# Fitting a minibinder to a bacterial HD/PDEase domain-containing protein

The binder covers a surface of the target, a bacterial HD/PDEase domain-containing protein, that is built mostly from helices, with loops and strands alongside. Isoleucine, tyrosine, valine, leucine and phenylalanine side chains offer places to pack, while two glutamates, an arginine and an aspartate add charge.

Target sequence: MELEKKPAALSAKAEDAAAEKVRAEATVYRDAAHRFPDWKGVSAKQIELDRALLDRTEGRVHTLLSHLLVDRTLHHYLSYANVVSVRRLGYNDHGPVHARIVTYNALKILRLLYEGGIRPSLEMEEVGTYEDAQVAVALAAFLHDAGMGITREGHEQWALTLVDPFIQHYLKLVYAEGDPMRAVLRALVHECIVGHMGNVRIHSIEAGVVLVADGTDMTHGRSRIPQMINRDPMIGDIHRYSASAITRVHIGPGERKPVRIAAYMEHVTGLFQVEEVLMHKVKAAPIMQHLEICAYVGDDPPRFYLR

Starting binder, 64 residues: MSRLESFVPDELLAGMSPAELRYLRRFSARQVAWYAENGGTPSDKRELAGFRDQIARIDALLRR

Structure prediction before any mutation:
């Protein structure tokens, strides 16, 4: 059943036909004698990203990441969320590598905003510092998709049932007992995770950073799924195909604004990811006015979506 | 240059549901509008023609 903006009722006969189609497709996959890769595996890309994160951070956020990145229970939560996303539902990667890419990009966006004079909400409102915002952004970005192991719809809310104990644990690691930042950052991390799909109103700079950073993981390395394991939903097929066209996403200083996000692609099909994923999240983010968004198709001049 | 490099190939389109085809069609129409207004190079004209062809192929499938 499709739950578009206004769901249509299916007849009993149509529902029976849909159920038969799902069973037939499942039979085909079983008959293929297929073997999946080890779901718990640690890729070279994950190791590379962990090194990059640790090399480019300091202070509390570095201490946090030095423990967070090697947490085996969280790795299993994220790896199983990826099994659900890719193998069961036919969506893109939502696992340990995706979590790290979003964390890396979120911290970079936060830094570029700050260097460009855009303070995090914690600092602007005199509740915390830039360093406190880094902690919140890193925690939220790393944990945001754990709820995919529960359900696709509303996974942003359900993630908290799994990861809130870890949020509390890691805040205790980097903040002393009685420090009000433990409560403040727990609440802020919850906003970031709940809002990362762009379908719940968010208000903080930090949550906007996580939302936009999630939209930047668009490359072909994320998107390839063998066709024999690809099942409905059909929208997942478009996303996987279009993401295969994107070769690189670059985040750096803009010419007129603090942050430029540039998607490089071999084919115009990749524009689908820019328009339907990245821009969808950017338009919902309270940082939209601080971003330049463009796409490079082959050797053509950039096409700007925000300038 | 193959269709895979620029446009969704026929075999993939044929496997899409009507909902996915309509979604891709809306995207393709936005590209047609953009290239018609902003394009001018031979590459731009090739992309415009490709998106128009993709819309035609989608429309043929949706009439099934």
């Amino acid at each position: 059943m499709e739950l578009e903006k206004k769901p249509a009722a299916l007849s009993a006969k149509a529902e029976d036909a849909a159920a038969e189609k799902v069973r037939a497709e499942a039979t085909v996959y079983r008959d293929a004698a297929h073997r999946f890769p080890d779901w718990k595996g640690v890729s070279a890309k994950q190791i590379e990203l962990d090194r990059a994160l640790l090399d480019r951070t300091e202070g509390r956020v570095h201490t946090l990441l030095s423990h967070l990145l090697v947490d085996r229970t969280l790795h299993h939560y994220l790896s199983y969320a990826n099994v659900v996303s890719v193998r069961r539902l036919g969506y893109n990667d939502h696992g340990p590598v995706h979590a790290r890419i979003v964390t890396y990009n979120a911290l970079k966006i936060l830094r570029l905003l700050y260097e460009g004079g855009i303070r995090p909400s914690l600092e602007m409102e005199e509740v915390g510092t830039y360093e406190d915002a880094q902690v919140a952004v890193a925690l939220a970005a790393f944990l945001h998709d754990a709820g995919m192991g529960i359900t696709r719809e509303g996974h942003e809310q359900w993630a908290l049932t799994l990861v809130d104990p870890f949020i509390q644990h890691y805040l205790k690691l980097v903040y002393a007992e009685g420090d009000p930042m433990r409560a403040v950052l727990r609440a802020l991390v919850h906003e970031c995770i709940v809002g990362h799909m762009g379908n719940v109103r968010i208000h903080s700079i930090e949550a906007g950073v996580v939302l936009v950073a999630d939209g930047t993981d668009m490359t072909h390395g994320r998107s390839r799924i063998p066709q024999m394991i690809n099942r409905d939903p059909m929208i997942g097929d478009i996303h996987r195909y279009s993401a295969s066209a994107i070769t690189r996403v670059h985040i750096g200083p803009g010419e007129r604004k603090p942050v430029r996000i540039a998607a490089y692609m071999e084919h115009v099909t990749g524009l689908f990811q820019v328009e339907e994923v990245l821009m969808h999240k950017v338009k919902a983010a309270p940082i939209m006015q601080h971003l330049e968004i463009c796409a490079y198709v082959g050797d053509d001049p950039p096409r700007f979506y925000l300038r | 240059m193959s269709r895979l490099e620029s446009f969704v190939p026929d075999e993939l389109l044929a496997g899409m549901s009507p909902a996915e085809l309509r979604y891709l069609r809306r995207f393709s129409a936005r590209q047609v509008a953009w290239y018609a207004e902003n394009g001018g190079t031979p590459s731009d004209k090739r992309e415009l023609a490709g998106f128009r062809d993709q819309i035609a192929r989608i429309d043929a499938l949706l009439r099934r």

The binder's opening loop and first helix lie against target Tyr241. Its second helix crosses target Leu271, Phe272, Glu275, Glu276 and Arg303, and its third helix reaches target Val268 and Asp300.

All structures here are computed, so every effect on binding is a prediction rather than a measurement. Mutations are always in the binder, and each mutant is compared with the parent, the best design up to that point.

## Gln31Asn

Problem: Gln31, in the binder's second helix, hydrogen bonds to target Glu275 and Arg303. What happens when Gln31Asn shortens it by one carbon?

Solution: Predicted binding is about the same, and the parent stays. Asn31 makes both hydrogen bonds in a shifted pose, and binder Ser43 gains one to target Asp300. The shift may let the shorter amide do the same job.

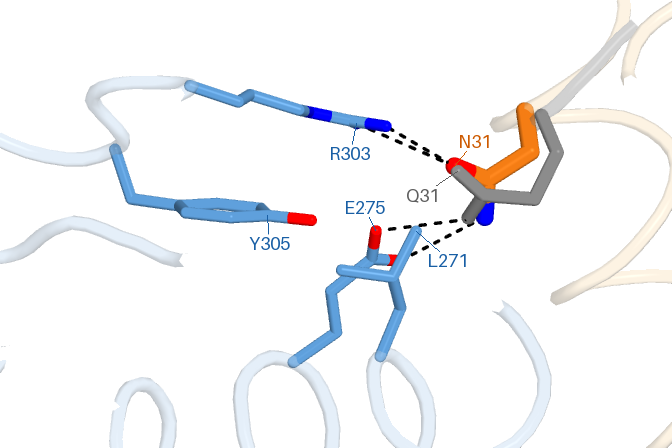
Gln31Asn is shown with the old side chain in gray, the new one in orange, and target Leu271, Glu275, Arg303 and Tyr305 in blue. The close-ups each come from a single predicted structure, whose polar contacts are dashed; the discussion ignores those that don't recur across predictions.

## Arg3Glu and Phe27Ile

Problem: Arg3Glu reverses the charge of a loop residue with no steady target contact. Phe27Ile replaces a second-helix ring that rests on target Leu271, Phe272 and Glu275. How does the pair fare?

Solution: The calculation strongly disfavors it, and it is dropped. The binder cannot be placed reliably on the target. Losing the ring's broad packing face is a plausible cause, though the charge reversal may contribute.

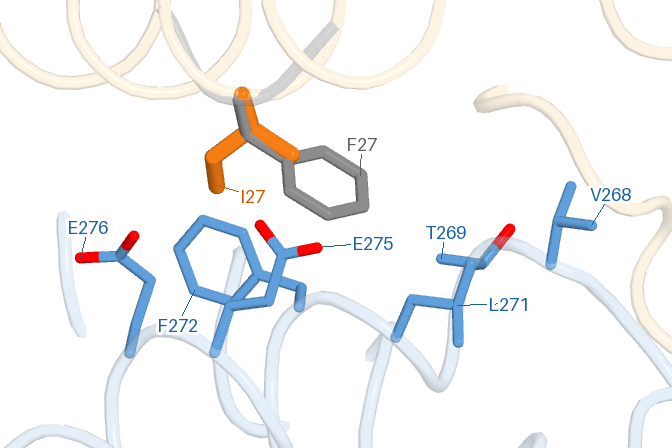
Phe27Ile is overlaid on the parent's pose near target Leu271, Phe272 and Glu275.

## Phe27Glu

Problem: Phe27Glu alone puts a carboxylate where the ring meets target Leu271, Phe272 and Glu275. What follows?

Solution: Predicted binding is far weaker, so Phe27 stays. No dependable pose emerges. Glutamate probably both sacrifices nonpolar packing and brings a negative charge too near target Glu275.

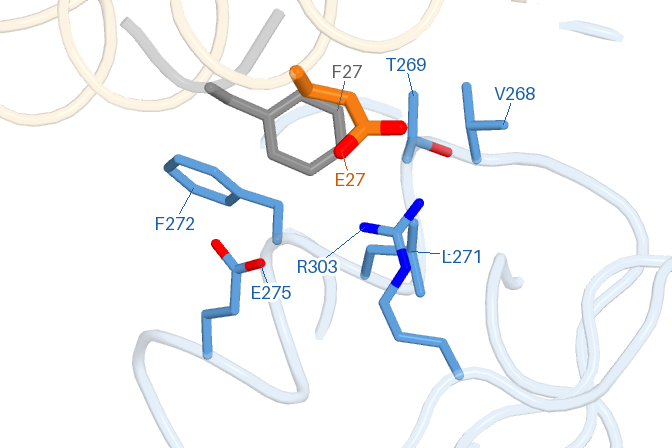
Phe27Glu appears with target Val268, Leu271, Phe272 and Glu275.

## Leu4Tyr and Phe27Gln

Problem: Leu4Tyr alters a loop residue with no lasting target contact, while Phe27Gln offers a neutral amide in place of the ring on target Leu271, Phe272 and Glu275. What is the effect?

Solution: The mutant is predicted to bind much more weakly and is set aside. Its position on the target is uncertain. Tyr4's share is unknown, but the results with isoleucine, glutamate and glutamine together suggest that position 27 needs a large, flat, nonpolar side chain.

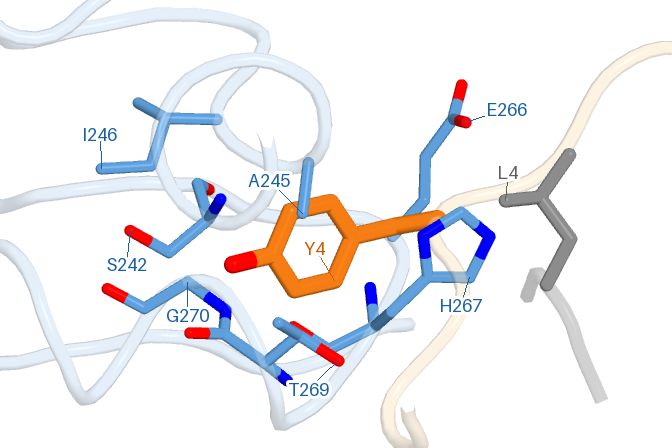
Leu4Tyr is overlaid on the parent's pose near target Ser242, Ala245, Ile246 and His267.

## Gln31Glu

Problem: Gln31Glu keeps the shape of the side chain that bridges target Glu275 and Arg303 but makes it acidic. How does the modelled interaction respond?

Solution: It gets far weaker, and the parent is retained. The model settles on no clear arrangement. A carboxylate could pair with target Arg303, but it lacks the amide's hydrogen bond donor and probably repels target Glu275.

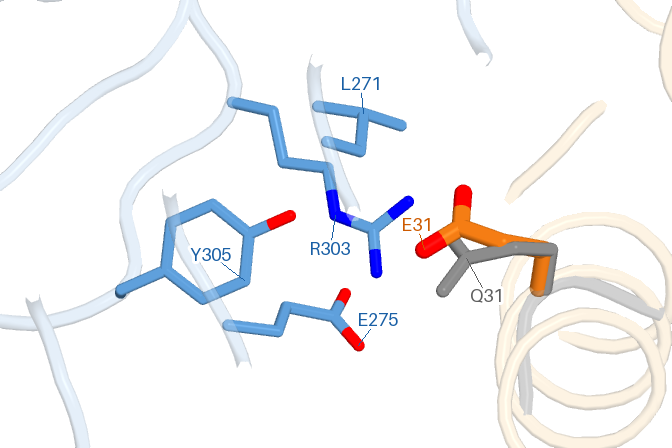
Gln31Glu is superimposed on the parent's pose beside target Glu275 and Arg303.

## Ser6Leu and Leu12Met

Problem: Ser6Leu enlarges a loop residue that grazes target His267, Val268 and Thr269. Leu12Met changes a first-helix residue lying against target Tyr241. What do they do together?

Solution: Predicted binding is much weaker, and neither mutation is kept. With no trustworthy pose, contacts cannot explain why. Leucine might crowd the loop, or flexible methionine might fit the tyrosine less well.

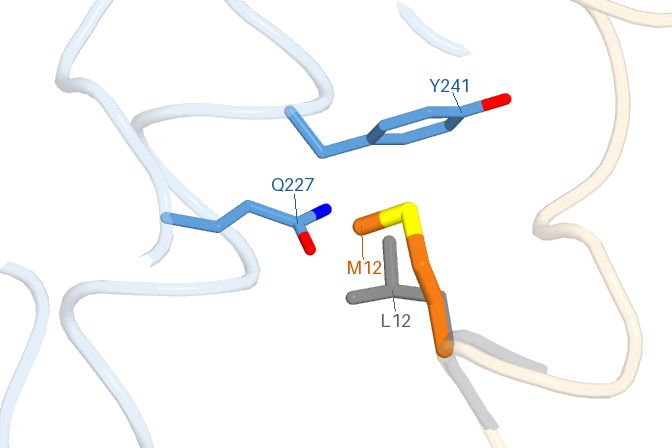
Leu12Met is placed on the parent's pose with target Gln227 and Tyr241.

## Phe7Leu and Gln31Tyr

Problem: Binder Phe7, in the opening loop, touches target Val268 and hydrogen bonds through its backbone to target Tyr241. Binder Gln31 bridges target Glu275 and Arg303. What comes of combining Phe7Leu and Gln31Tyr?

Solution: The pair is heavily disfavored by the calculation, so the parent stands. The complex cannot be modelled with confidence. Tyrosine may be too bulky for the amide's site, although its effect cannot be separated from that of Leu7.

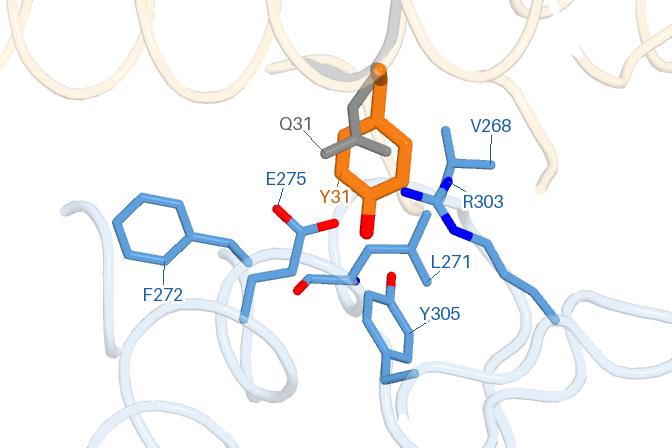
Gln31Tyr is overlaid on the parent's pose among target Leu271, Glu275, Arg303 and Tyr305.

## Tyr23Arg and Glu47His

Problem: Tyr23, in the binder's second helix, packs against target Phe272 and Glu276 and hydrogen bonds to the latter. Glu47, in its third helix, touches target Val268. How do Tyr23Arg and Glu47His fare?

Solution: This mutant is predicted to bind far more tightly and becomes the parent. Arg23 forms a salt bridge with target Glu276, and His47 keeps the contact with target Val268. As the pose shifts, binder Leu12 meets target Asp237 and binder Leu24 meets target Phe272, while binder Phe7 leaves target Val268. Adding a positive charge and removing a negative one probably both suit this acidic surface, but neither mutation can take the credit alone.

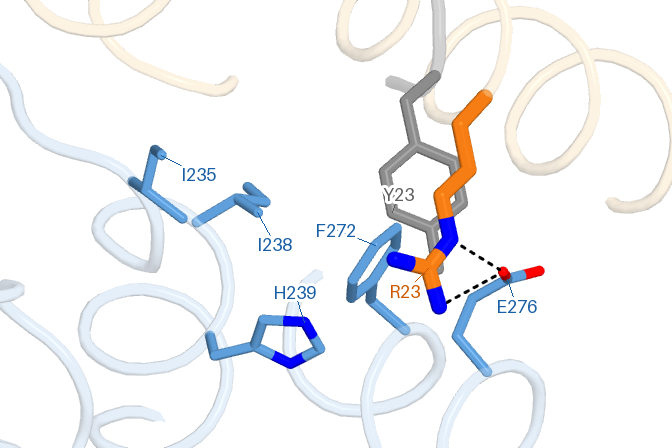
Tyr23Arg is shown with target Ile238, His239, Phe272 and Glu276.

## Glu5Gln

Problem: In the current parent, binder loop residue Glu5 leans on target His267. What happens when Glu5Gln removes its charge?

Solution: The modelled interaction is essentially unchanged, and Glu5 stays. Gln5 has no steady target partner, which suggests that the histidine contact matters little.

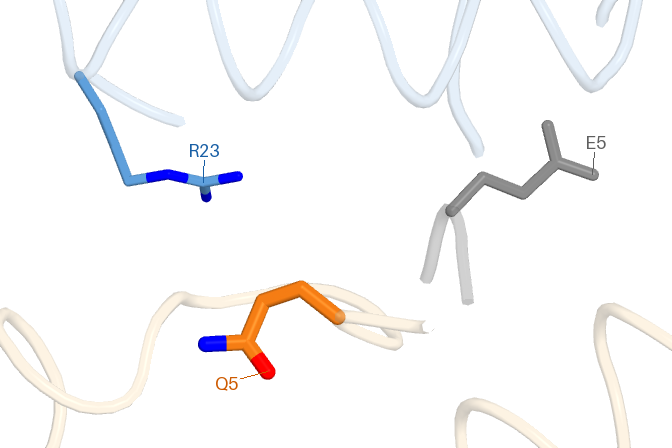
Glu5Gln is drawn with the target's Arg23, with the old binder laid onto the new pose.

## Phe7Val

Problem: Binder Phe7 now holds target Tyr241 through a backbone hydrogen bond. What does Phe7Val, with its small branched side chain, do?

Solution: Predicted binding is stronger, and the mutant becomes the parent. The pose shifts, and Val7 only brushes target Tyr241. The contacts do not explain the gain, though a smaller residue may let the loop settle more easily.

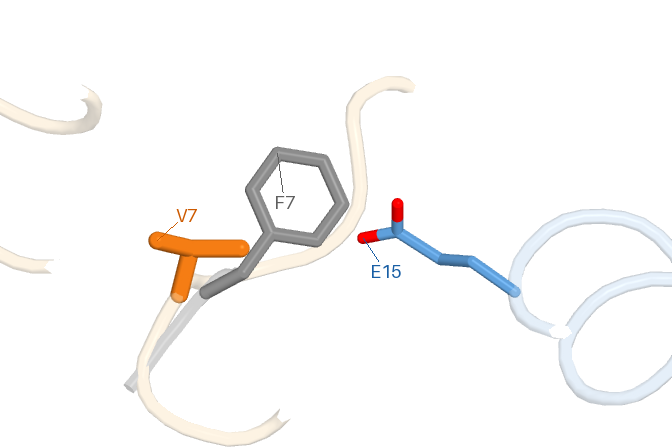
Phe7Val is drawn with target Glu15, with the old binder laid onto the new pose.

## Ser6His and Gln31His

Problem: Ser6His changes a loop residue that skims target Val268 and Thr269, and Gln31His puts a ring in place of the amide bonded to target Glu275 and Arg303. What is the result?

Solution: The mutant is predicted to bind more weakly and is not kept. Yet His31 preserves both hydrogen bonds and adds packing against target Leu271. In the shifted pose, binder Glu5 hydrogen bonds to target His267, and binder Val7 meets target Val268 and Thr269. These contacts do not account for the loss, which could come from either histidine.

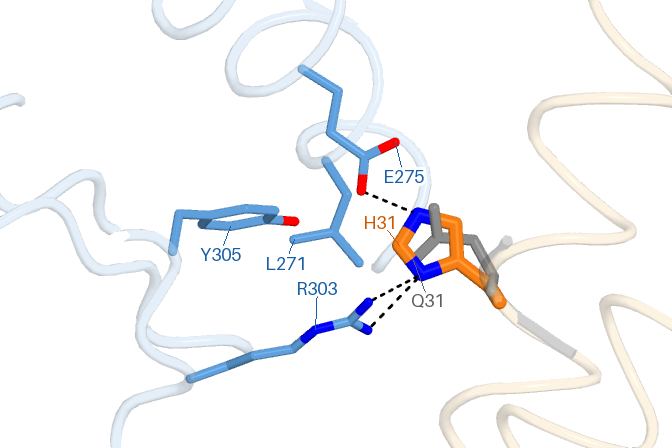
Gln31His appears with target Leu271, Glu275, Arg303 and Tyr305.

## Leu12Val

Problem: Leu12, in the binder's first helix, sits against target Asp237 and Tyr241. How does the shorter side chain of Leu12Val compare?

Solution: The calculation has no clear preference, so Leu12 remains. In a shifted pose, Val12 packs against target Met234 and Tyr241 and makes a backbone-to-backbone hydrogen bond with target Gly236. The new contacts seem to offset what is lost.

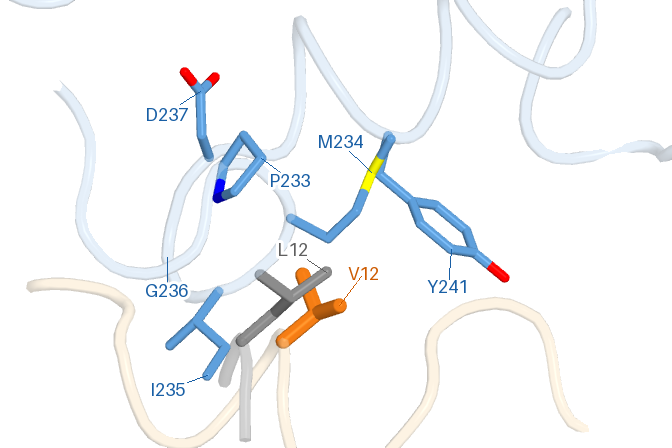
Leu12Val is shown with target Met234, Gly236, Asp237 and Tyr241.

## Pro9Tyr and Glu11Asn

Problem: Pro9Tyr replaces a loop proline resting on target Tyr241, and Glu11Asn changes a first-helix residue in faint contact with target Met234. What happens?

Solution: The modelled interaction gets far weaker, and both mutations are discarded. No convincing pose is found. Proline may shape the approach to the first helix as well as packing against the target, but Asn11 could share the responsibility.

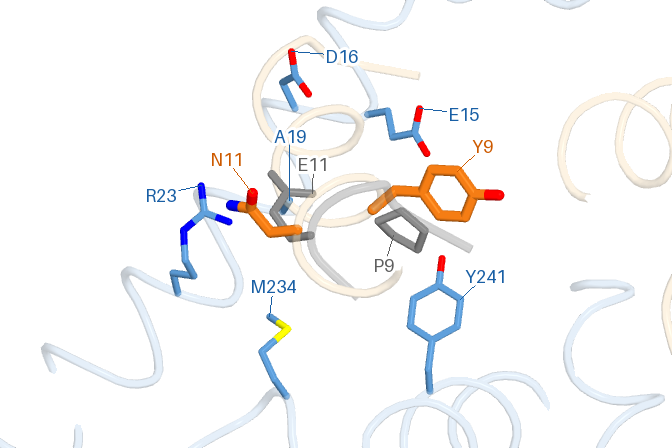
Pro9Tyr and Glu11Asn are superimposed on the parent's pose with target Met234 and Tyr241.

## Trp34Tyr

Problem: Trp34, in the binder's second helix, lies against target Arg303. What does the smaller ring of Trp34Tyr change?

Solution: Predicted binding holds about level, and Trp34 is retained. Tyr34 still packs against the arginine, so either aromatic face appears to serve. Elsewhere, binder Val7 reaches target Thr269, and binder Ser43 and His47 hydrogen bond to target Asp300, with no clear net benefit.

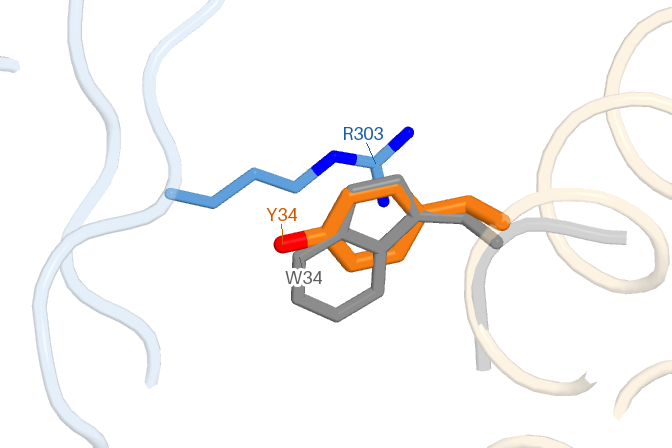
Trp34Tyr is shown beside target Arg303.

## Ser6Gln and Asp44Glu

Problem: Ser6Gln lengthens the loop residue that skims target Val268 and Thr269. Asp44Glu lengthens a third-helix acid close to the like-charged target Asp300. How does this mutant fare?

Solution: It is favored by the calculation and becomes the parent. Gln6 has no steady target contact, while Glu44 packs against target Asp300 despite their shared charge. The pose shifts, bringing binder Val7 and Tyr35 onto target Val268 and binder Leu12 onto target Ile235. This added nonpolar packing may explain the gain, but neither mutation is tested alone.

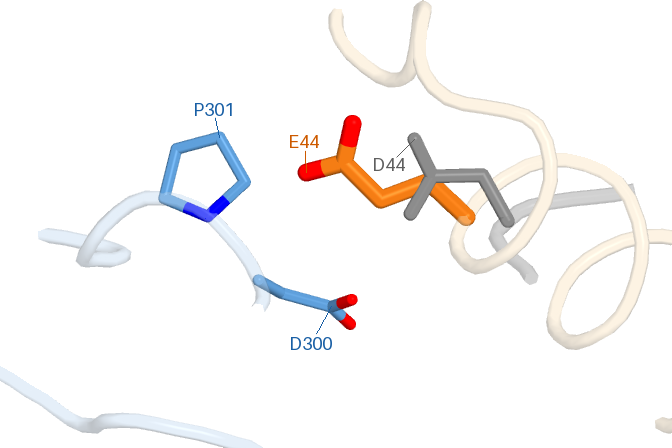
Asp44Glu appears with target Asp300 and Pro301.

## Trp34Asn and Phe51Val

Problem: Trp34Asn swaps the ring on target Arg303 for a small amide, and Phe51Val shrinks a third-helix residue that covers target Val268. What follows?

Solution: Predicted binding is far weaker, and the parent stays. Asn34 still touches target Arg303, but Val51 scarcely reaches target Val268. Binder Leu12 trades target Ile235 for Asp237, binder Tyr35 loses target Leu271, and binder Thr41 loses target Pro301. Binder Arg23 gains a hydrogen bond to the backbone of target Glu276. Reduced packing is the likely cause, though the contributions of the two rings cannot be separated.

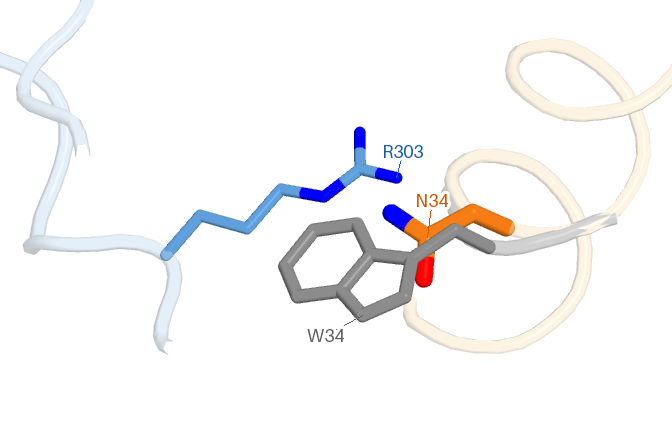
Trp34Asn is shown beside target Arg303.

## The resulting design

The best design carries Ser6Gln, Phe7Val, Tyr23Arg, Asp44Glu and Glu47His. It is predicted to bind far more tightly than the starting binder, and its interface is modelled with confidence.

Final sequence: MSRLEQVVPDELLAGMSPAELRRLRRFSARQVAWYAENGGTPSEKRHLAGFRDQIARIDALLRR

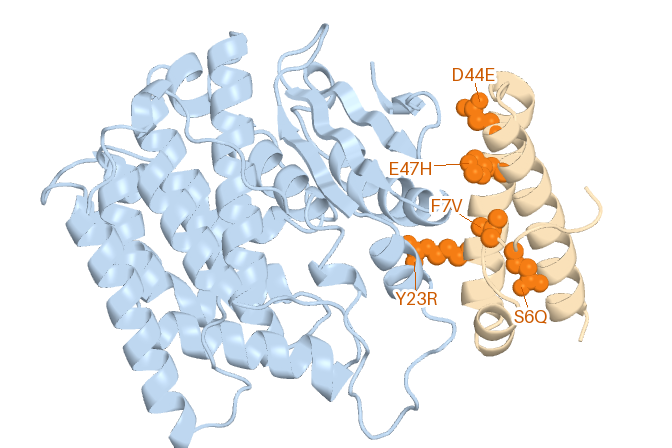
The whole final complex is shown with the target in pale blue, the binder in pale orange, and side chains that differ from the start as orange spheres.

## What this target wants from a binder

The predictions favor a second helix that combines nonpolar packing with complementary charge. Binder Phe27 supplies an aromatic face to target Leu271 and Phe272, supported by binder Leu24 on target Ile238 and Phe272. Arginines at binder positions 23 and 30 pair with the acidic patch of target Glu275 and Glu276. Position 31 suits a neutral amide, glutamine or asparagine, between target Glu275 and Arg303, and position 34 accepts tryptophan or tyrosine against that arginine.

On the flanks, the favored design has a small valine at position 7, with Pro9 and a branched aliphatic residue at position 12 against target Tyr241. Binder Tyr35, His47 and Phe51 gather around target Val268. Binder Arg23 with His47, and Gln6 with Glu44, are supported only as pairs.

The clearest thing to avoid is an acid at position 27 or 31, next to target Glu275. Double mutants also argue, less directly, against replacing Phe27 with isoleucine or glutamine, putting a ring at position 31, replacing Pro9, combining Leu6 with Met12, or shrinking Trp34 and Phe51 together.